# Fitting a nanobody to a Phytophthora zinc-binding protein

A lone phenylalanine sits in a loop at this binding site, in the company of aliphatic side chains and several acidic ones. It belongs to our target, an integrase zinc-binding domain-containing protein from Phytophthora cactorum, of which the sequence shown may be a single domain.

Target: MAYRNDESLASLVRFLTAGKEAKSEWLSPRQRSRLHRYEWQDGLLYYRVEPHEPLRVVVPNDEDLKFDILQEAHDAPSSGHLGREKTFLSVSQAFWWTHMYKWVTLYVKTCETCQR

Starting binder, a nanobody of 118 residues: QVQLQESGGGLVQAGGSLRLSCAASGTISSLSAMGWYRQAPGKEREFVATILSPRFISYADSVKGRFTISRDNAKNTVYLQMNSLKPEDTAVYYCAVPDLLGGGTRYWGQGTQVTVSS

Every structure and outcome here is a computer prediction, with no laboratory measurement behind it. Numbering runs sequentially along each chain and follows no antibody scheme.

At the start, the binder's L31 (CDR1) and L52 (CDR2) rest against that phenylalanine, the target's F95. Each trial makes one substitution in the best design so far, and only an improvement is carried forward.

## L101→W

What is your verdict on L101→W in CDR3: a help, a hindrance or neither? Neither, the prediction says. The leucine only grazes the target's P54, while tryptophan leans on the target's Q93 instead. The larger side chain finds a different neighbor to no evident advantage, so leucine stays.

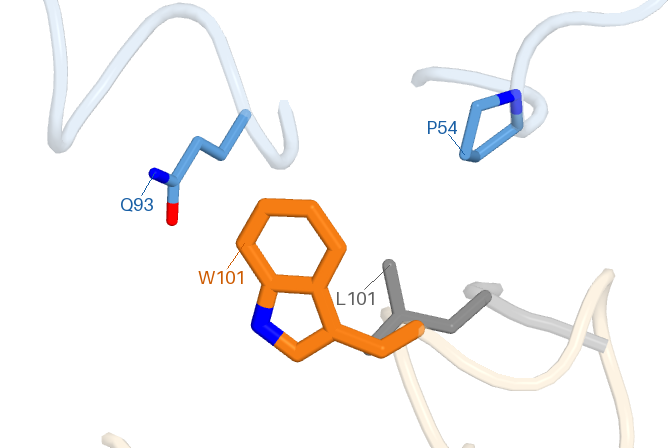
L101→W near the target's P54 and Q93, with the old side chain gray, the new one orange and target residues blue. Each close-up shows one of several predicted models, with close polar atoms joined by dashes; the text follows the consensus of the predictions, so the two can differ.

## L31→M

Would you label L31→M a gain, a loss or neutral? Neutral, as modelled. Leucine lies against the target's I69, E72 and F95. The more flexible methionine keeps F95 and trades the other two for A73, apparently an even exchange between hydrophobic side chains.

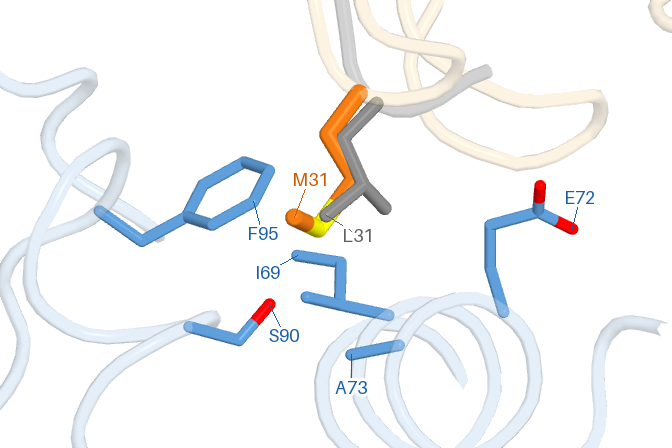
L31→M among the target's I69, E72, A73 and F95.

## R106→S

True or false: with R106→S in CDR3, the binder falls behind the best design so far? False; it is predicted to bind about as well. Arginine forms a salt bridge with the target's D42, and serine makes no lasting contact. That bridge seems dispensable, perhaps because the binder's framework residues Y37 and F47 also engage D42.

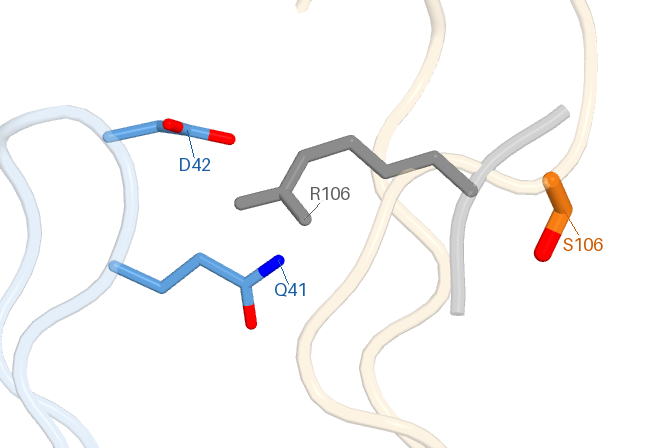
R106→S beside the target's Q41 and D42.

## L31→T

Is it correct to say that L31→T outperforms the best design so far? No; computed binding is on par. The smaller, more polar threonine gives up the target's I69 but still touches E72 and F95. Leucine's full hydrophobic bulk appears unnecessary here.

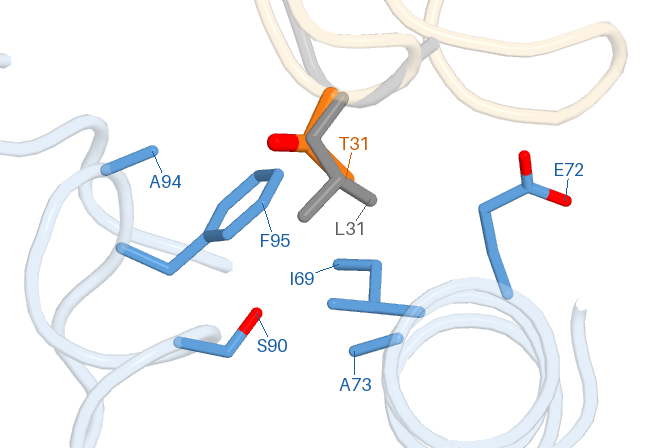
L31→T near the target's I69, E72 and F95.

## S53→R

Should we expect S53→R in CDR2 to keep, gain or lose binding? It is predicted to gain, and the substitution is carried forward. Serine hardly reaches the target's L65, whereas arginine lies along it and forms a salt bridge with D68 on the same helix.

The binder's R55, meanwhile, leaves the target's D68 and pairs with D62. The benefit plausibly comes from spreading two positive charges across this acidic stretch.

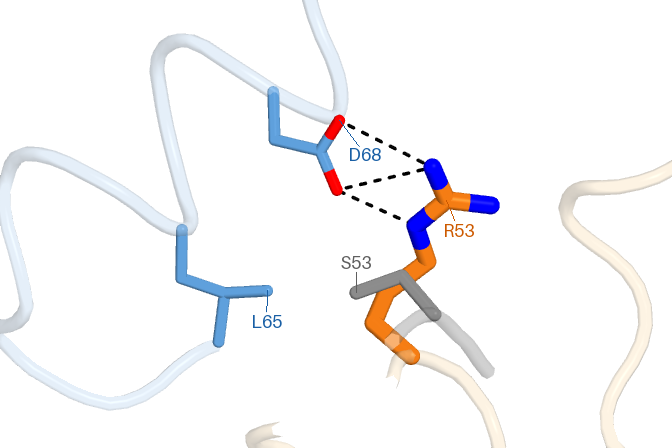
S53→R beside the target's L65 and D68.

## F56→L

How does F56→L in CDR2 look for binding? Promising: predicted binding improves, and this variant becomes the best design so far. Phenylalanine touches the target's A2, Y3, L44, V57, P60 and L65, and leucine retains all but A2 and V57.

Lost contacts do not explain a gain. Possibly the smaller side chain settles more comfortably into this hydrophobic patch.

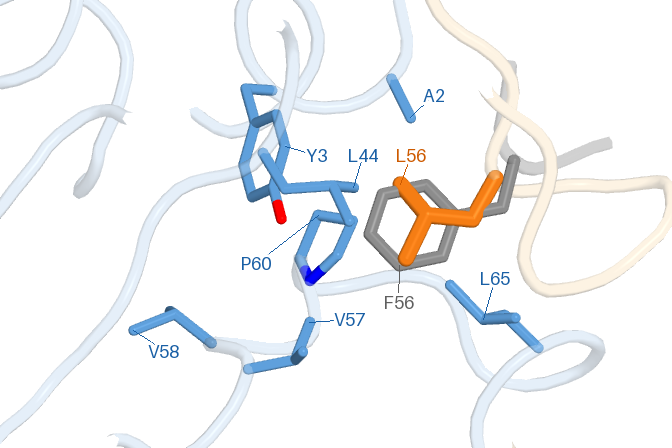
F56→L among the target's A2, Y3, L44, V57, P60 and L65.

## R106→F

Is R106→F a help, a hindrance or neither? A hindrance, according to the prediction. The salt bridge to the target's D42 gives way to a ring resting on the target's Q41. Serine lost the same bridge harmlessly, so the likelier trouble is the rigid aromatic group at this polar spot.

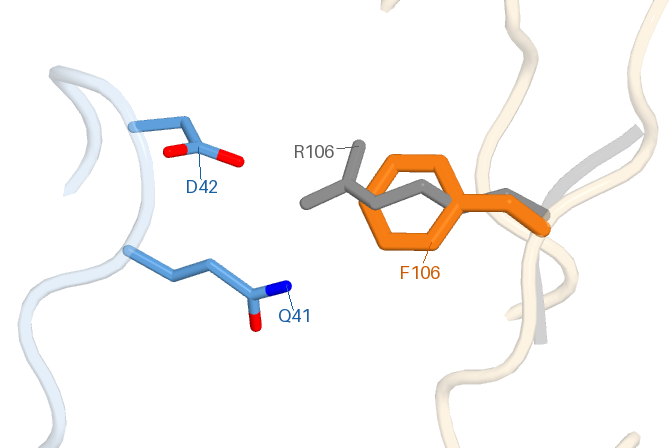
R106→F beside the target's Q41 and D42.

## L52→F

Gain, loss or neutral: where does L52→F in CDR2 belong? It is a large predicted loss. In the best design so far, leucine nestles against the target's V57 and F95. With phenylalanine, the binder cannot be placed reliably, so there are no new contacts to read. A reasonable inference is that the space suits leucine and is too tight for a ring.

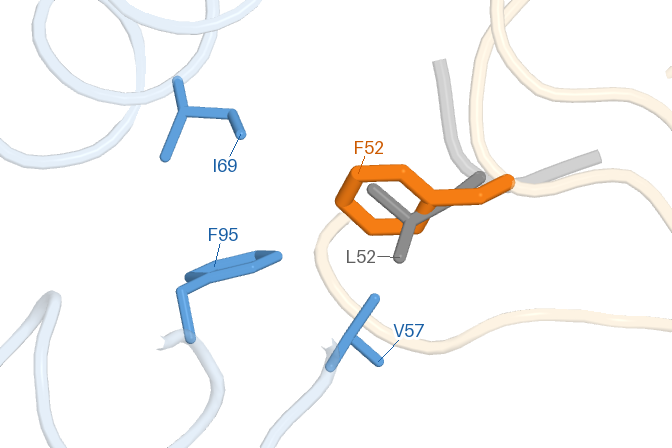
L52→F with the target's V57, I69 and F95.

## T50→E

True or false: T50→E in CDR2 leaves the binder less able to hold the target? True; it is predicted to bind far less well. Threonine sits against the target's G43 and L44, while the glutamate variant yields no trustworthy arrangement of the complex. A longer, negative side chain may be hard to bury here, especially with the target's D42 nearby.

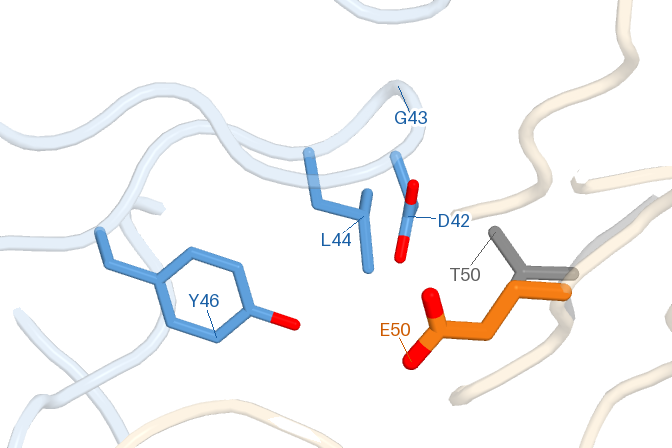
T50→E with the target's D42, G43, L44 and Y46.

## S30→R

Would it be correct to say that S30→R in CDR1 beats the best design so far? No; it underperforms in the prediction. Serine donates a hydrogen bond to the target's E72, and arginine replaces this with a salt bridge to the same residue.

The contacts alone do not account for the decline. Perhaps a short hydrogen bond positions the loop better than a long, flexible side chain can.

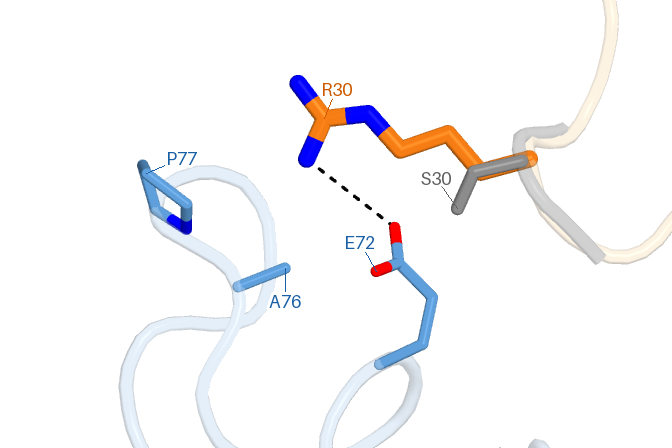
S30→R near the target's E72, A76 and P77.

## R55→Y

Is R55→Y in CDR2 likely to keep, gain or lose binding? It is expected to lose a great deal. Arginine pairs with the target's D62 and lies against D64 and L65. Tyrosine still touches D62 and L65 but has no positive charge to offer.

The binder's L31 also loses the target's A73, and its L52 loses V57, which suggests that the disturbance spreads along the interface.

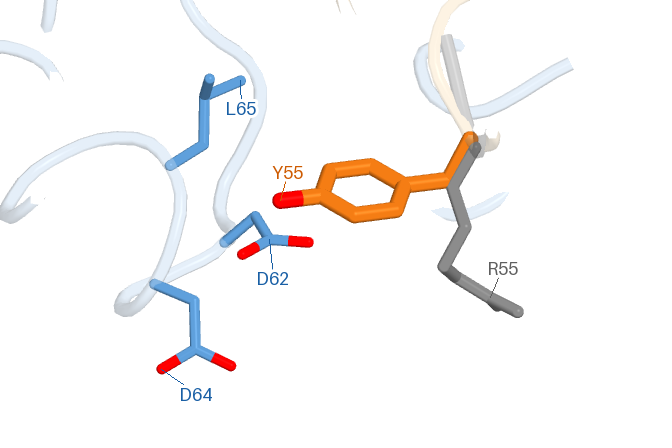
R55→Y near the target's D62, D64 and L65, with the old binder laid onto the new pose.

## L101→Y

How does L101→Y look? Poor: modelled binding deteriorates sharply. Leucine only brushes the target's P54 and Q93, and tyrosine settles onto P54. Over in CDR1, however, the binder's S30 no longer lies snugly against the target's E72, and its L31 loses I69 and A73.

Size alone is an unlikely cause, since tryptophan was tolerated in an earlier design. Tyrosine may shift the whole binder, gaining a local contact at CDR1's expense.

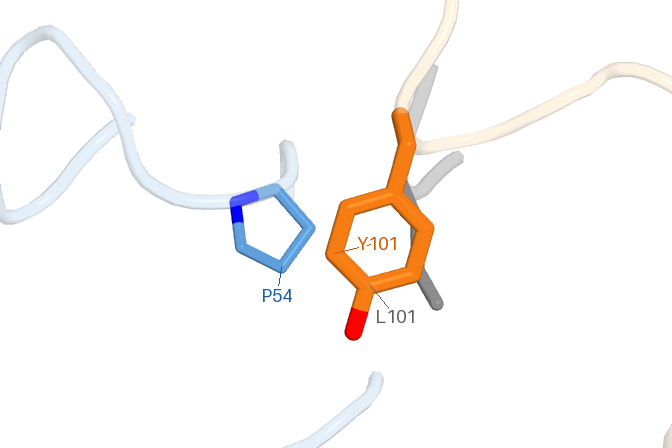
L101→Y beside the target's P54, with the old binder laid onto the new pose.

## R53→G

What would you call R53→G: a help, a hindrance or neither? A severe hindrance, as computed. Arginine lies against the target's L65 and E72 and forms a salt bridge with D68; glycine holds on to none of them. The binder's R55 picks up D68 again, and its L31 loses the target's A73.

As with serine, one arginine seems unable to do the work of two. Glycine may also loosen the loop.

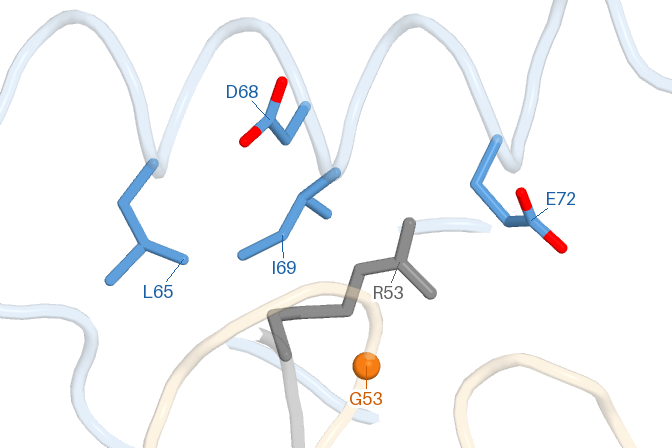
R53→G facing the target's L65, D68, I69 and E72.

## R55→I

Should R55→I be labelled a gain, a loss or neutral? A heavy loss in predicted binding. Isoleucine touches the target's D62 and L65, but the salt bridge and the D64 contact are gone. The binder's S30 also sits less closely against the target's E72, and its L31 slips from A73.

An aromatic and an aliphatic replacement both fare badly, which points to arginine's charge as the missing ingredient.

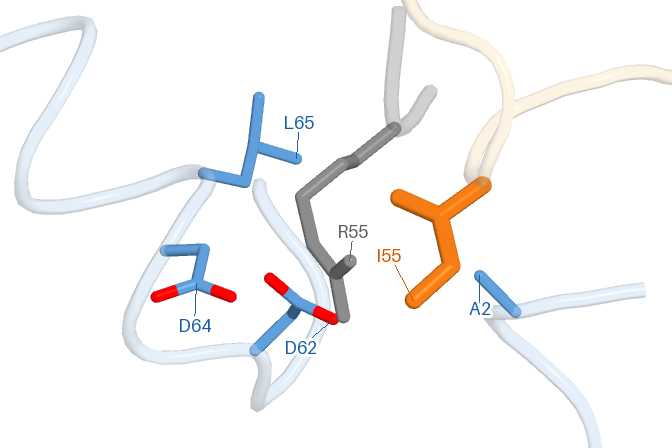
R55→I near the target's D62, D64 and L65.

## R106→L

True or false: R106→L weakens the binder's hold? False; predicted binding is about the same, and arginine stays. Leucine drops the salt bridge to the target's D42 and finds no stable partner. This echoes serine and supports the idea that phenylalanine's penalty comes from its ring.

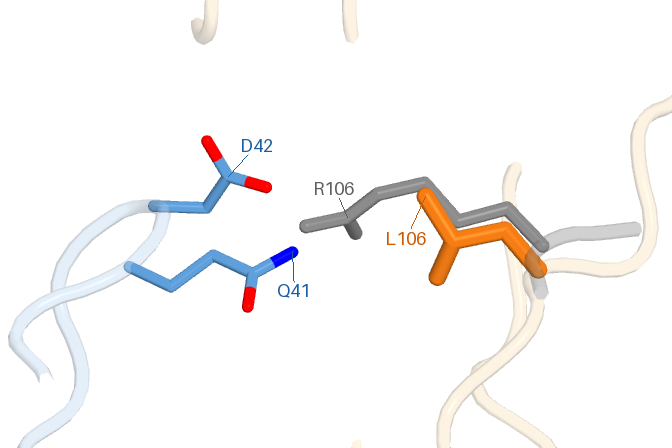
R106→L beside the target's Q41 and D42.

## L31→R

Is it right to say that L31→R outperforms the best design so far? Yes; it is predicted to bind better, and it is kept. Leucine touches the target's I69, E72, A73 and F95. Arginine retains F95, adds A94, forms a salt bridge with E72 and hydrogen-bonds to both the side chain and backbone of S90. Its hydrocarbon stem seems to stand in for leucine, while its tip makes bonds that methionine and threonine did not.

CDR3 changes too: the binder's L100 rests on the target's L55 and bonds to it backbone to backbone, and the binder's G104 hydrogen-bonds to the target's Q41. These gains may contribute, although the binder's R106 loses its bridge to D42 and its S30 keeps only the hydrogen bond to E72.

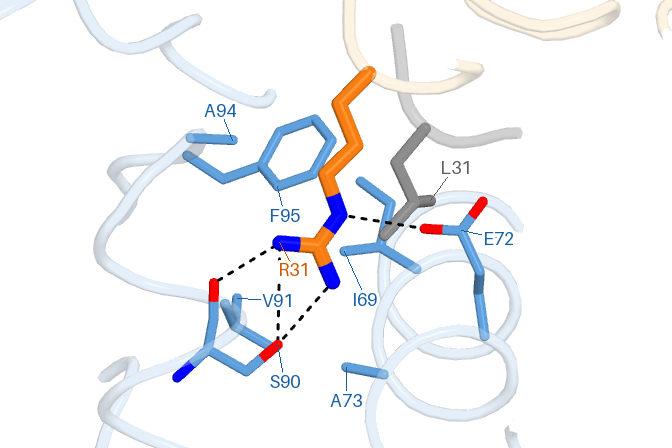
L31→R among the target's E72, S90, A94 and F95.

## The resulting design

The best design overall carries L31→R/S53→R/F56→L. It is predicted to bind far better than the starting nanobody, and its interface is modelled with confidence.

Final sequence: QVQLQESGGGLVQAGGSLRLSCAASGTISSRSAMGWYRQAPGKEREFVATILRPRLISYADSVKGRFTISRDNAKNTVYLQMNSLKPEDTAVYYCAVPDLLGGGTRYWGQGTQVTVSS

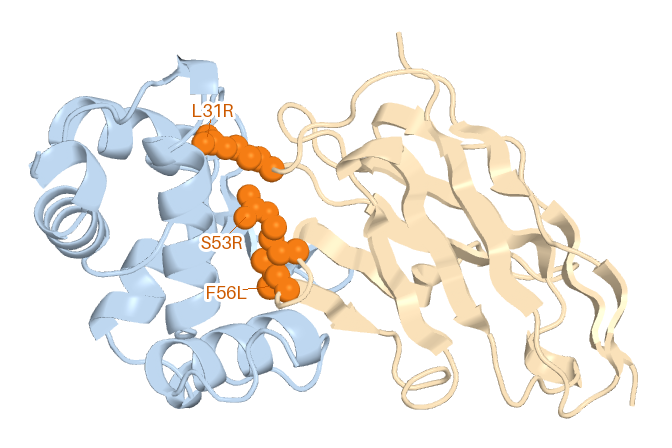
The final complex, with the target pale blue, the binder pale orange and the side chains that differ from the start as orange spheres.

## What this target wants

The predictions favor well-placed positive charge along the target's acidic stretch: binder R55 facing D62, R53 facing D68 and E72, and R31 reaching E72 and S90. Placement matters, since serine is preferred to arginine at binder position 30.

They also favor modest, uncharged side chains at the hydrophobic center. Binder L52 meets the target's V57 and F95, L56 meets Y3, L44, P60 and L65, and T50 meets G43 and L44. The binder's Y37, F47, S58, L100 and G104 support the interface, though no trial varies them, while position 106 tolerates arginine, serine or leucine.

On the binder, the predictions argue against phenylalanine at 52, 56 or 106, tyrosine at 101, glutamate at 50, and uncharged replacements for the arginines at 53 and 55.